Nanobody mutations against a carrier domain-containing protein

The target is a carrier domain-containing protein: MNNAEKLKELVLDVLLIDDDQYHVDLNRADVSTWDSLGVVALAVGVHETFDHHMTPDEAVAVQSVRDIVSYLESKGLTFEES

The starting nanobody, numbered sequentially along its chain: EVQLVESGGGLVQAGGSLRLSCAASGFDSDVIVSGWYRQAPGKQRVVVASIFDEGWILYANSVKGRFTISRDNAKNTVYLQMNSLKPEDTAVYYCARLDRREGRFERSWGQGTQVTVSS

This is the structural model for those sequences.
Amino acid sequence: MNNAEKLKELVLDVLLIDDDQYHVDLNRADVSTWDSLGVVALAVGVHETFDHHMTPDEAVAVQSVRDIVSYLESKGLTFEES
Amino acid sequence: EVQLVESGGGLVQAGGSLRLSCAASGFDSDVIVSGWYRQAPGKQRVVVASIFDEGWILYANSVKGRFTISRDNAKNTVYLQMNSLKPEDTAVYYCARLDRREGRFERSWGQGTQVTVSS
């Protein structure tokens, strides 16, 4: 799987949302499961999936899936649209 | 199956303190994060505190500096120390935890404990 597919799978699993709800601009404010527990779970999942450890400050700054993409791009990953 | 049981709620005057406990029964699990939520009458259930480890603790702005979350892994118990209580803190308080089970994230809830703060 490419990086975009890996991230999507992680987000669906943590946030318990359906495939058709997912998009890169999916915002924390619109997802009830994306509360502070969800924030931590996503950060753990990013570490497990991409081997990059988000600091607490980095994790709480994430408001959308695009913010996670930006974080990982800053670490040298490339994302393809799927 | 993990069961979460809250205790320590009750009636308290404004400015008072309460300590909530959330005991988990069952096997050791891969706990990712624990937290306390509250639901005031007619409102949505919202998180007030969460703890991943001693270095990653998050508080809602409305309780920061007044509430302290902590965890005792040996007793499989999470605590919420609530100081300087206000009438607006009146709610049913729920503990929650997020586990990794069979390769999936699972969220578990307690039954809730009432906290009432009188003026």

All structures and effects on binding described here are computed estimates, and none has been tested by experiment.

Problem: With the starting nanobody as the template, what does V33E+R107Y, in CDR1 and CDR3, do?

Solution: It is expected to reduce affinity sharply, so the template stays. In the template, Val33 rests against target Leu37 and Val40, while Arg107 forms a salt bridge with target Asp35 and a hydrogen bond to the Thr33 backbone. The variant cannot be placed reliably. A charge beside hydrophobic residues and the loss of a charge pair are both plausible causes.

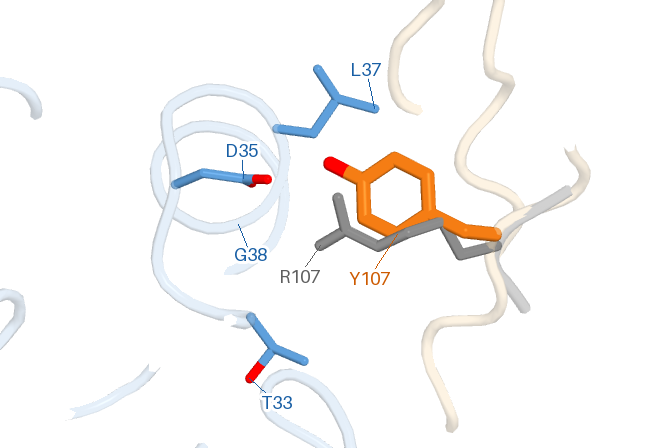
R107Y overlaid on the template's pose, with the old side chain gray, the new one orange, and target Thr33, Asp35, Leu37 and Gly38 blue. Only one of the repeated predictions is pictured each time, with dashes for its possible hydrogen bonds; some don't hold up in repeat predictions, and the text doesn't count them.

Problem: How does F52V+R104K, in CDR2 and CDR3, compare with the template?

Solution: Predicted affinity is about the same, and neither mutation is kept. Binder Phe52 touches target Val40 and Val44, whereas the smaller valine reaches only Val40, suggesting that the ring is dispensable. Arginine and lysine at binder position 104 both merely graze target Asp13.

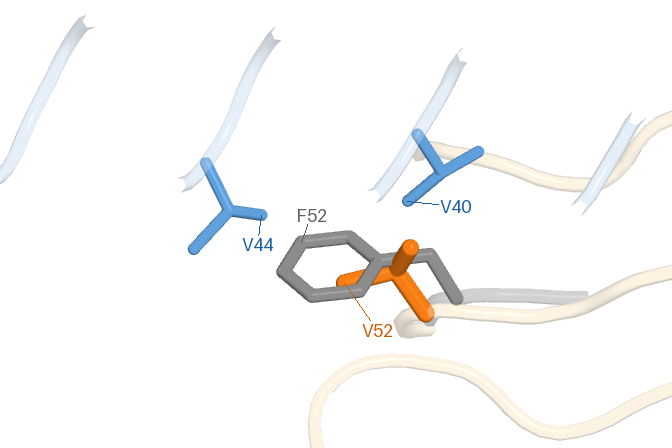
F52V beside target Val40 and Val44.

Problem: What follows from F105M+R107H, both in CDR3?

Solution: A large drop in affinity is expected, and the variant is set aside. Binder Phe105 lies against target Leu10, Asp13 and Val14. The variant gives up this ring together with the arginine that pairs with target Asp35, and no dependable binding geometry emerges. Either loss could be responsible.

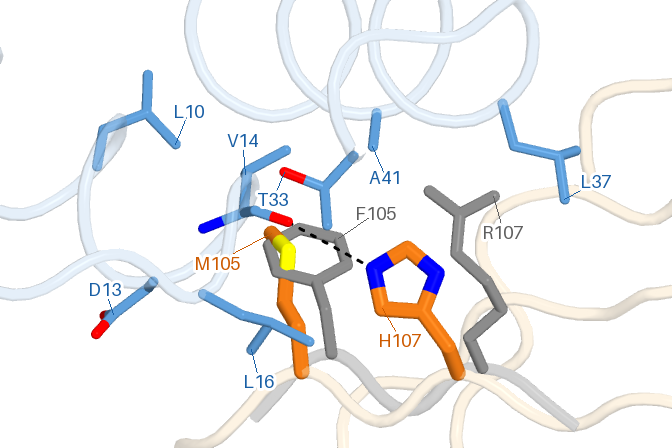
F105M+R107H with target Leu10, Asp13, Val14, Leu16, Thr33, Leu37 and Ala41.

Problem: What is the effect of F52W+W56E in CDR2?

Solution: Affinity is expected to hold steady, and the template stands. Binder Trp56 covers target Val40, Ala43, Pro56 and Ala59; glutamate keeps only Pro56 and adds a hydrogen bond to target His53. The new Trp52 reaches target Val40, Ala43 and Pro56, so one ring may stand in for the other. The pose also shifts, and binder Tyr37 loses its hydrogen bond to target Asp35.

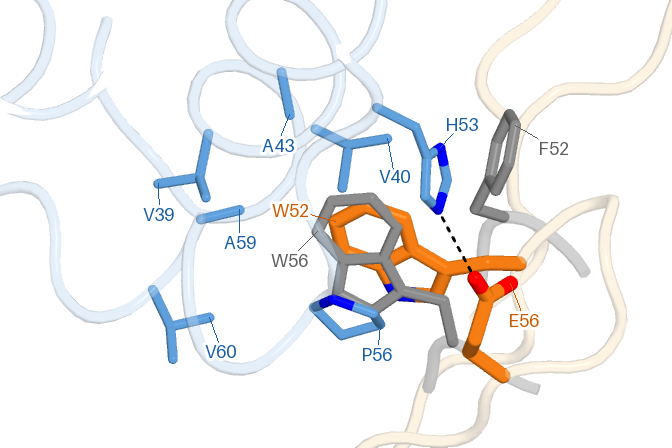
F52W+W56E with target Val39, Val40, Ala43, His53, Pro56, Ala59 and Val60.

Problem: How does G55D+R101G, in CDR2 and CDR3, fare?

Solution: No appreciable change in affinity is predicted, so the pair is dropped. Binder residue 55 only brushes target Pro56 before and after, and residue 101 has no lasting contact. Both seem too peripheral for their charges to matter.

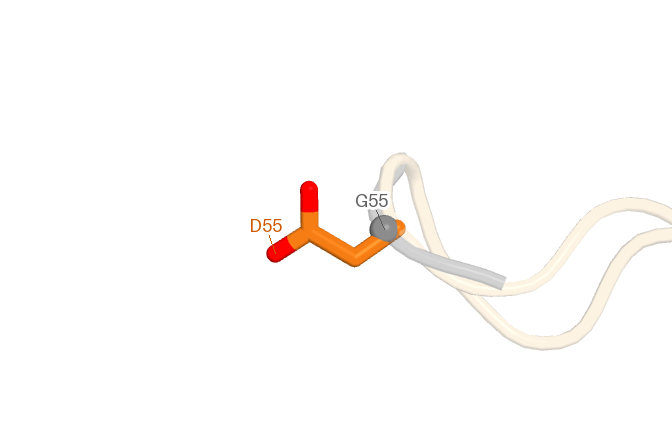
G55D, with no target residue near enough to be drawn.

Problem: What does F105K+R107Y in CDR3 do?

Solution: The pair is expected to reduce affinity greatly and is not kept. Its placement on the target is uncertain. Lysine would bring a charge to where the binder's phenylalanine meets target Leu10 and Val14, and tyrosine cannot reproduce the salt bridge to target Asp35. Both may contribute.

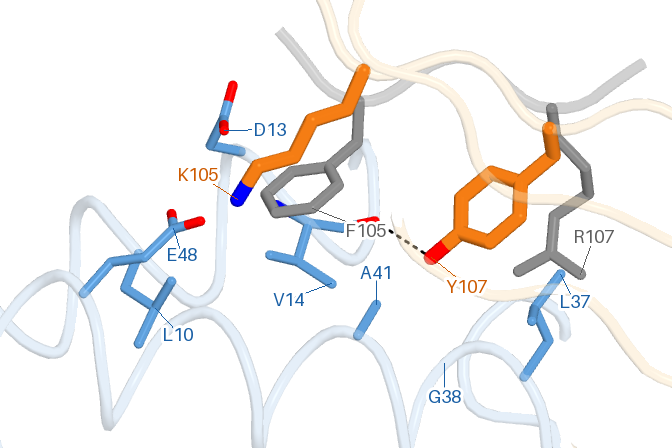
F105K+R107Y with target Leu10, Asp13, Val14, Leu37, Gly38, Ala41 and Glu48.

Problem: What happens with V33A+F52S, in CDR1 and CDR2?

Solution: This variant is expected to enhance affinity and becomes the template. Binder Ala33 keeps target Val40 but loses Leu37, while Ser52 loses target Val44 and only skims Val40. Elsewhere, binder Glu54 gains a hydrogen bond to target His53, and binder Arg100 a salt bridge to target Asp13. The smaller side chains may together let the loops settle into these polar contacts.

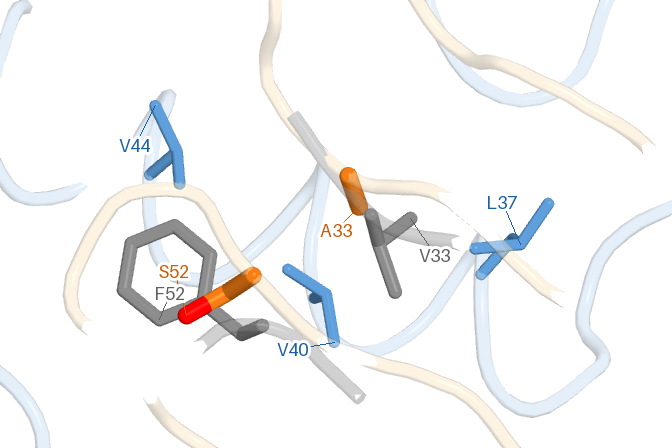
V33A+F52S beside target Leu37, Val40 and Val44.

Problem: How does E102R+F105Y in CDR3 compare with this template?

Solution: Expected affinity is essentially level, so the template is retained. Binder residue 102 has no stable contact in either form. Tyr105 still meets target Leu10, Asp13 and Val14, but trades Ala41 and a backbone hydrogen bond with Asp13 for a hydrogen bond to Glu48. New packing elsewhere may offset the loss of two salt bridges, from binder Arg100 and Arg107 to target Asp13 and Asp35.

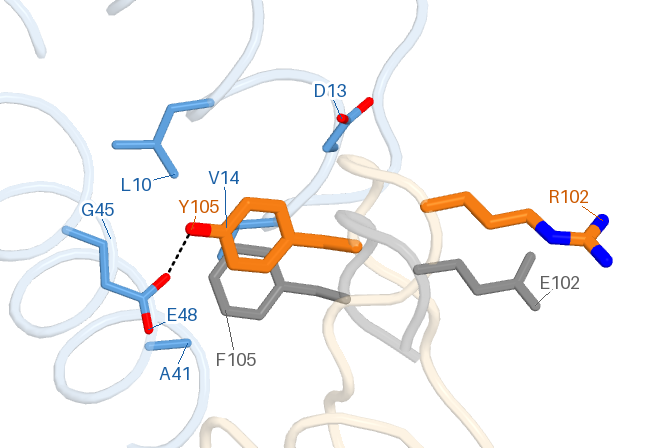
E102R+F105Y with target Leu10, Asp13, Val14, Ala41, Gly45 and Glu48.

Problem: What is the effect of W56M+E106V, in CDR2 and CDR3?

Solution: It is expected to enhance affinity greatly, and both mutations are carried forward. Binder Met56 retains the tryptophan's contacts with target Val40, Pro56 and Ala59 and adds Ala43. Binder Ile32 and Ala33 now reach target Ala41, although Glu54 loses its bond to target His53. Flexible methionine may fit this hydrophobic patch more closely. Binder residue 106 has no steady contact either way, but removing its charge could also contribute.

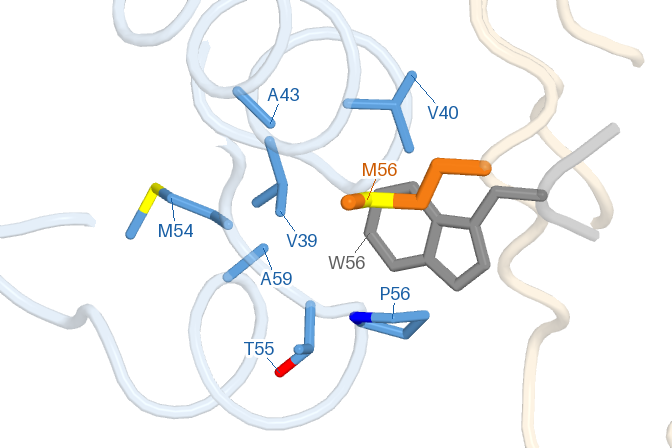
W56M among target Val39, Val40, Ala43, Met54, Thr55, Pro56 and Ala59.

Problem: What follows from E54H+G103R, in CDR2 and CDR3?

Solution: Predicted affinity hardly moves, and the template stays. Like glutamate, binder His54 lies against target Val44 and His47 and hydrogen-bonds to the latter, which may explain the tie. It also touches target Glu48, and binder Arg107 gains a salt bridge to target Asp35, without evident benefit. Binder Arg103 finds no consistent partner.

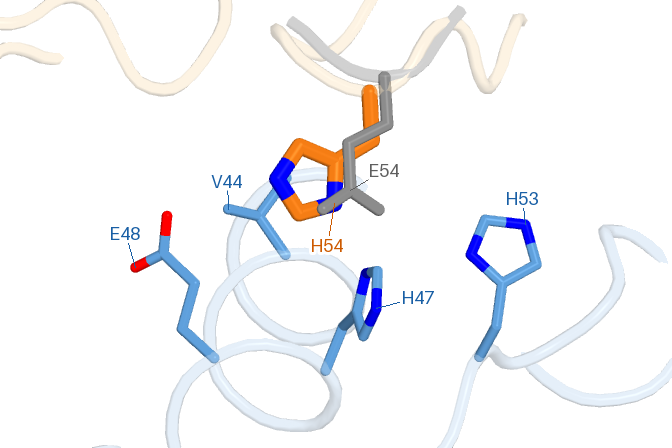
E54H beside target Val44, His47, Glu48 and His53.

Problem: How does A33W+F105N, in CDR1 and CDR3, fare?

Solution: Affinity is expected to fall steeply, and the variant is discarded. No trustworthy pose is found. Tryptophan may be too bulky where binder Ala33 meets target Ala41, and polar asparagine is probably a poor substitute for the ring against target Asp13 and Val14.

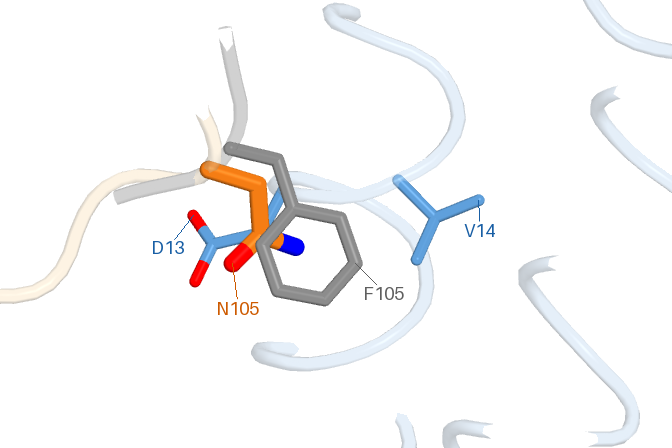
F105N beside target Asp13 and Val14.

Problem: What does S50T+F105L, in CDR2 and CDR3, do?

Solution: It is expected to leave affinity much the same and is not adopted. Binder Leu105 preserves the contacts with target Asp13 and Val14, including the backbone hydrogen bond, so an aromatic ring appears optional. Binder Thr50 touches target Ser36 and Leu37 but lacks serine's hydrogen bonds to them, at no apparent net cost.

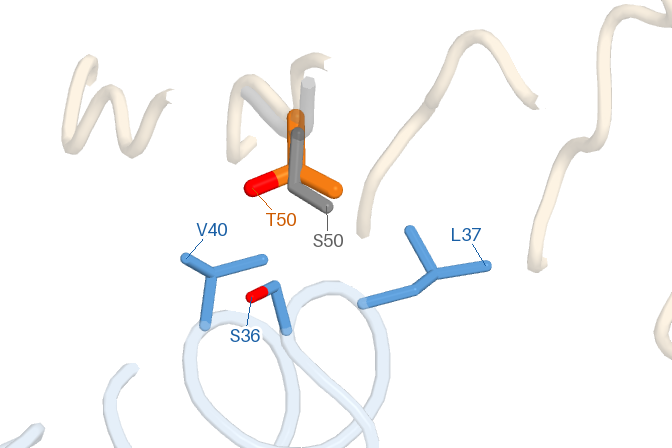
S50T beside target Ser36, Leu37 and Val40.

Problem: What happens with A33V+L98V, in CDR1 and CDR3?

Solution: These mutations are expected to reduce affinity strongly, so the template is unchanged. Binder Val33 adds target Leu37 and Val40 to its Ala41 contact. Binder Val98 meets target Leu37, whereas leucine only grazes Val14 and Ala41. Meanwhile, binder Ser50 loses its hydrogen bond and packing with target Ser36. Since the previous variant also loses that bond without penalty, crowding against the target helix may be the better explanation.

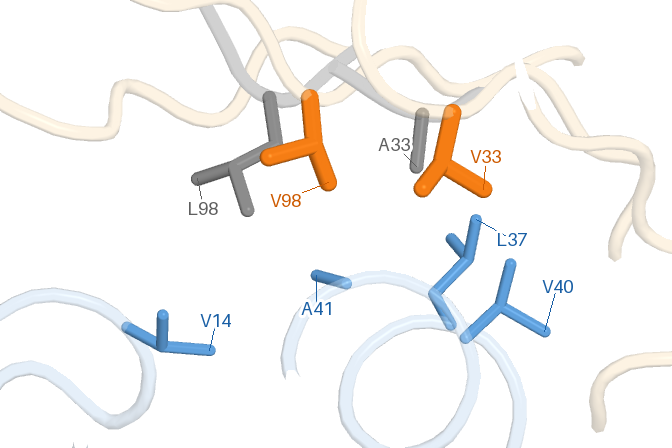
A33V+L98V with target Val14, Leu37, Val40 and Ala41.

Problem: How does D53S+F105Y, in CDR2 and CDR3, compare with the template?

Solution: The pair is expected to enhance affinity and enters the template. Binder Ser53 lightly touches target Val44, where aspartate has no steady contact. Tyr105 stays against target Asp13 and Val14 without the backbone hydrogen bond, and binder Ala33 and Ser50 gain packing with target Leu37. F105Y also appears in an earlier neutral pair, which hints at a role for D53S, but neither mutation is tested alone.

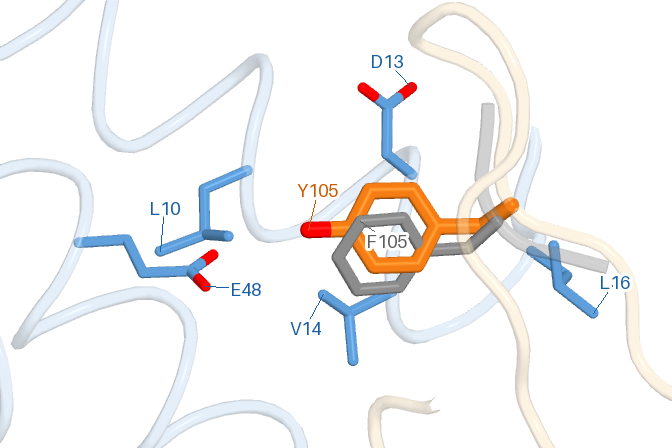
F105Y with target Leu10, Asp13, Val14, Leu16 and Glu48.

Problem: What is the effect of I32M+S52L, in CDR1 and CDR2?

Solution: A large loss of affinity is predicted, and neither mutation is kept. In the template, Ile32 sits against target Ala41 and Val44, and Ser52 against target Val40. The variant has no well-defined pose, perhaps because the longer side chains hold the loops away from this helix.

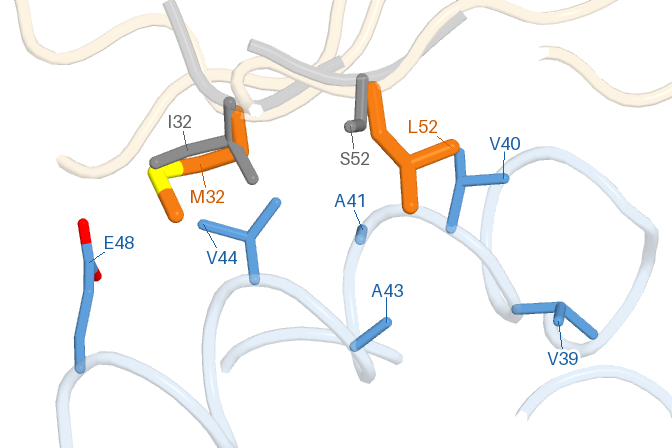
I32M+S52L overlaid on the template's pose, with target Val39, Val40, Ala41, Ala43, Val44 and Glu48.

Problem: What follows from S52F+E54S in CDR2?

Solution: It is expected to reduce affinity sharply, so the template remains. The complex cannot be modeled with confidence. Serine may be too short to replace binder Glu54 against target Val44 and His47. Phenylalanine at binder position 52 is accommodated in the starting design, so any clash with target Val40 would depend on the other mutations now present.

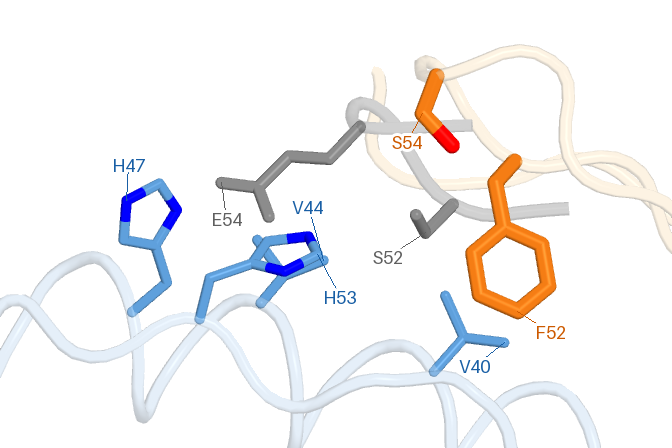
S52F+E54S with target Val40, Val44, His47 and His53.

Problem: How does S50M+Y105W, in CDR2 and CDR3, fare?

Solution: Much weaker binding is expected, and the variant is set aside. Binder Met50 still touches target Ser36, Leu37 and Val40 but loses serine's hydrogen bonds, while Trp105 keeps target Asp13 and Val14. Binder Ala33 moves from target Leu37 and Ala41 to Val40. Because the Thr50 variant tolerates losing the same bonds, added bulk at one or both positions is the likelier cause.

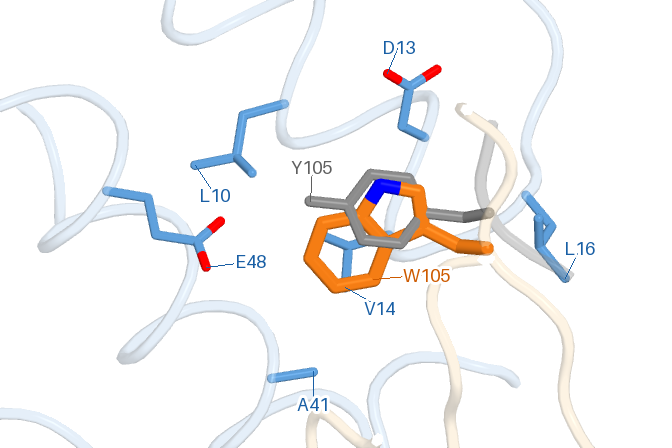
Y105W with target Leu10, Asp13, Val14, Leu16, Ala41 and Glu48.

The best design overall, predicted to bind far better than the start, carries V33A+F52S+D53S+W56M+F105Y+E106V: EVQLVESGGGLVQAGGSLRLSCAASGFDSDVIASGWYRQAPGKQRVVVASISSEGMILYANSVKGRFTISRDNAKNTVYLQMNSLKPEDTAVYYCARLDRREGRYVRSWGQGTQVTVSS

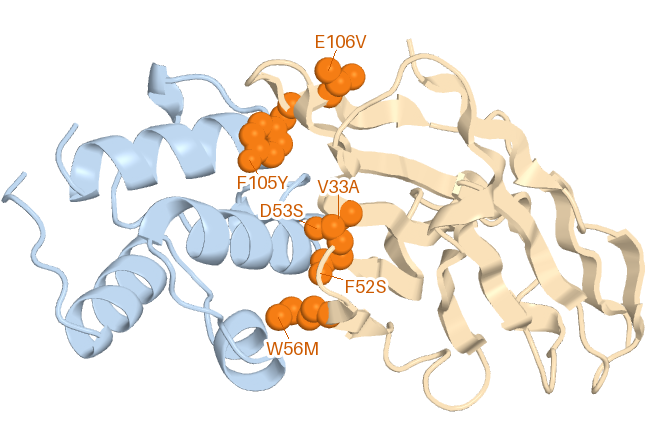
The final complex, with the target pale blue, the binder pale orange, and side chains that differ from the start as orange spheres.

The predictions favor a binder that fits closely around the hydrophobic helix bearing target Leu37, Val40, Ala41 and Val44. Small side chains at binder positions 33, 50 and 52 suit this surface, flanked by hydrophobic Ile32 and Leu58. Flexible, nonpolar Met56 covers target Val40, Ala43, Pro56 and Ala59. At binder position 105, tyrosine, phenylalanine or leucine suits target Asp13 and Val14.

Polar contacts border this core in the final model: binder Tyr37, Ser50 and Glu54 hydrogen-bond to target Asp35, Ser36 and His47, respectively, and binder Arg100 pairs with target Glu48.

The predictions disfavor variants with charge or bulk at binder position 33, large side chains at 50 or 52 in the later templates, and lysine or asparagine at 105. Every variant replacing Arg107 also fares poorly, although its salt bridge is absent from the final model. Since all mutations come in pairs, these preferences for single positions remain inferences.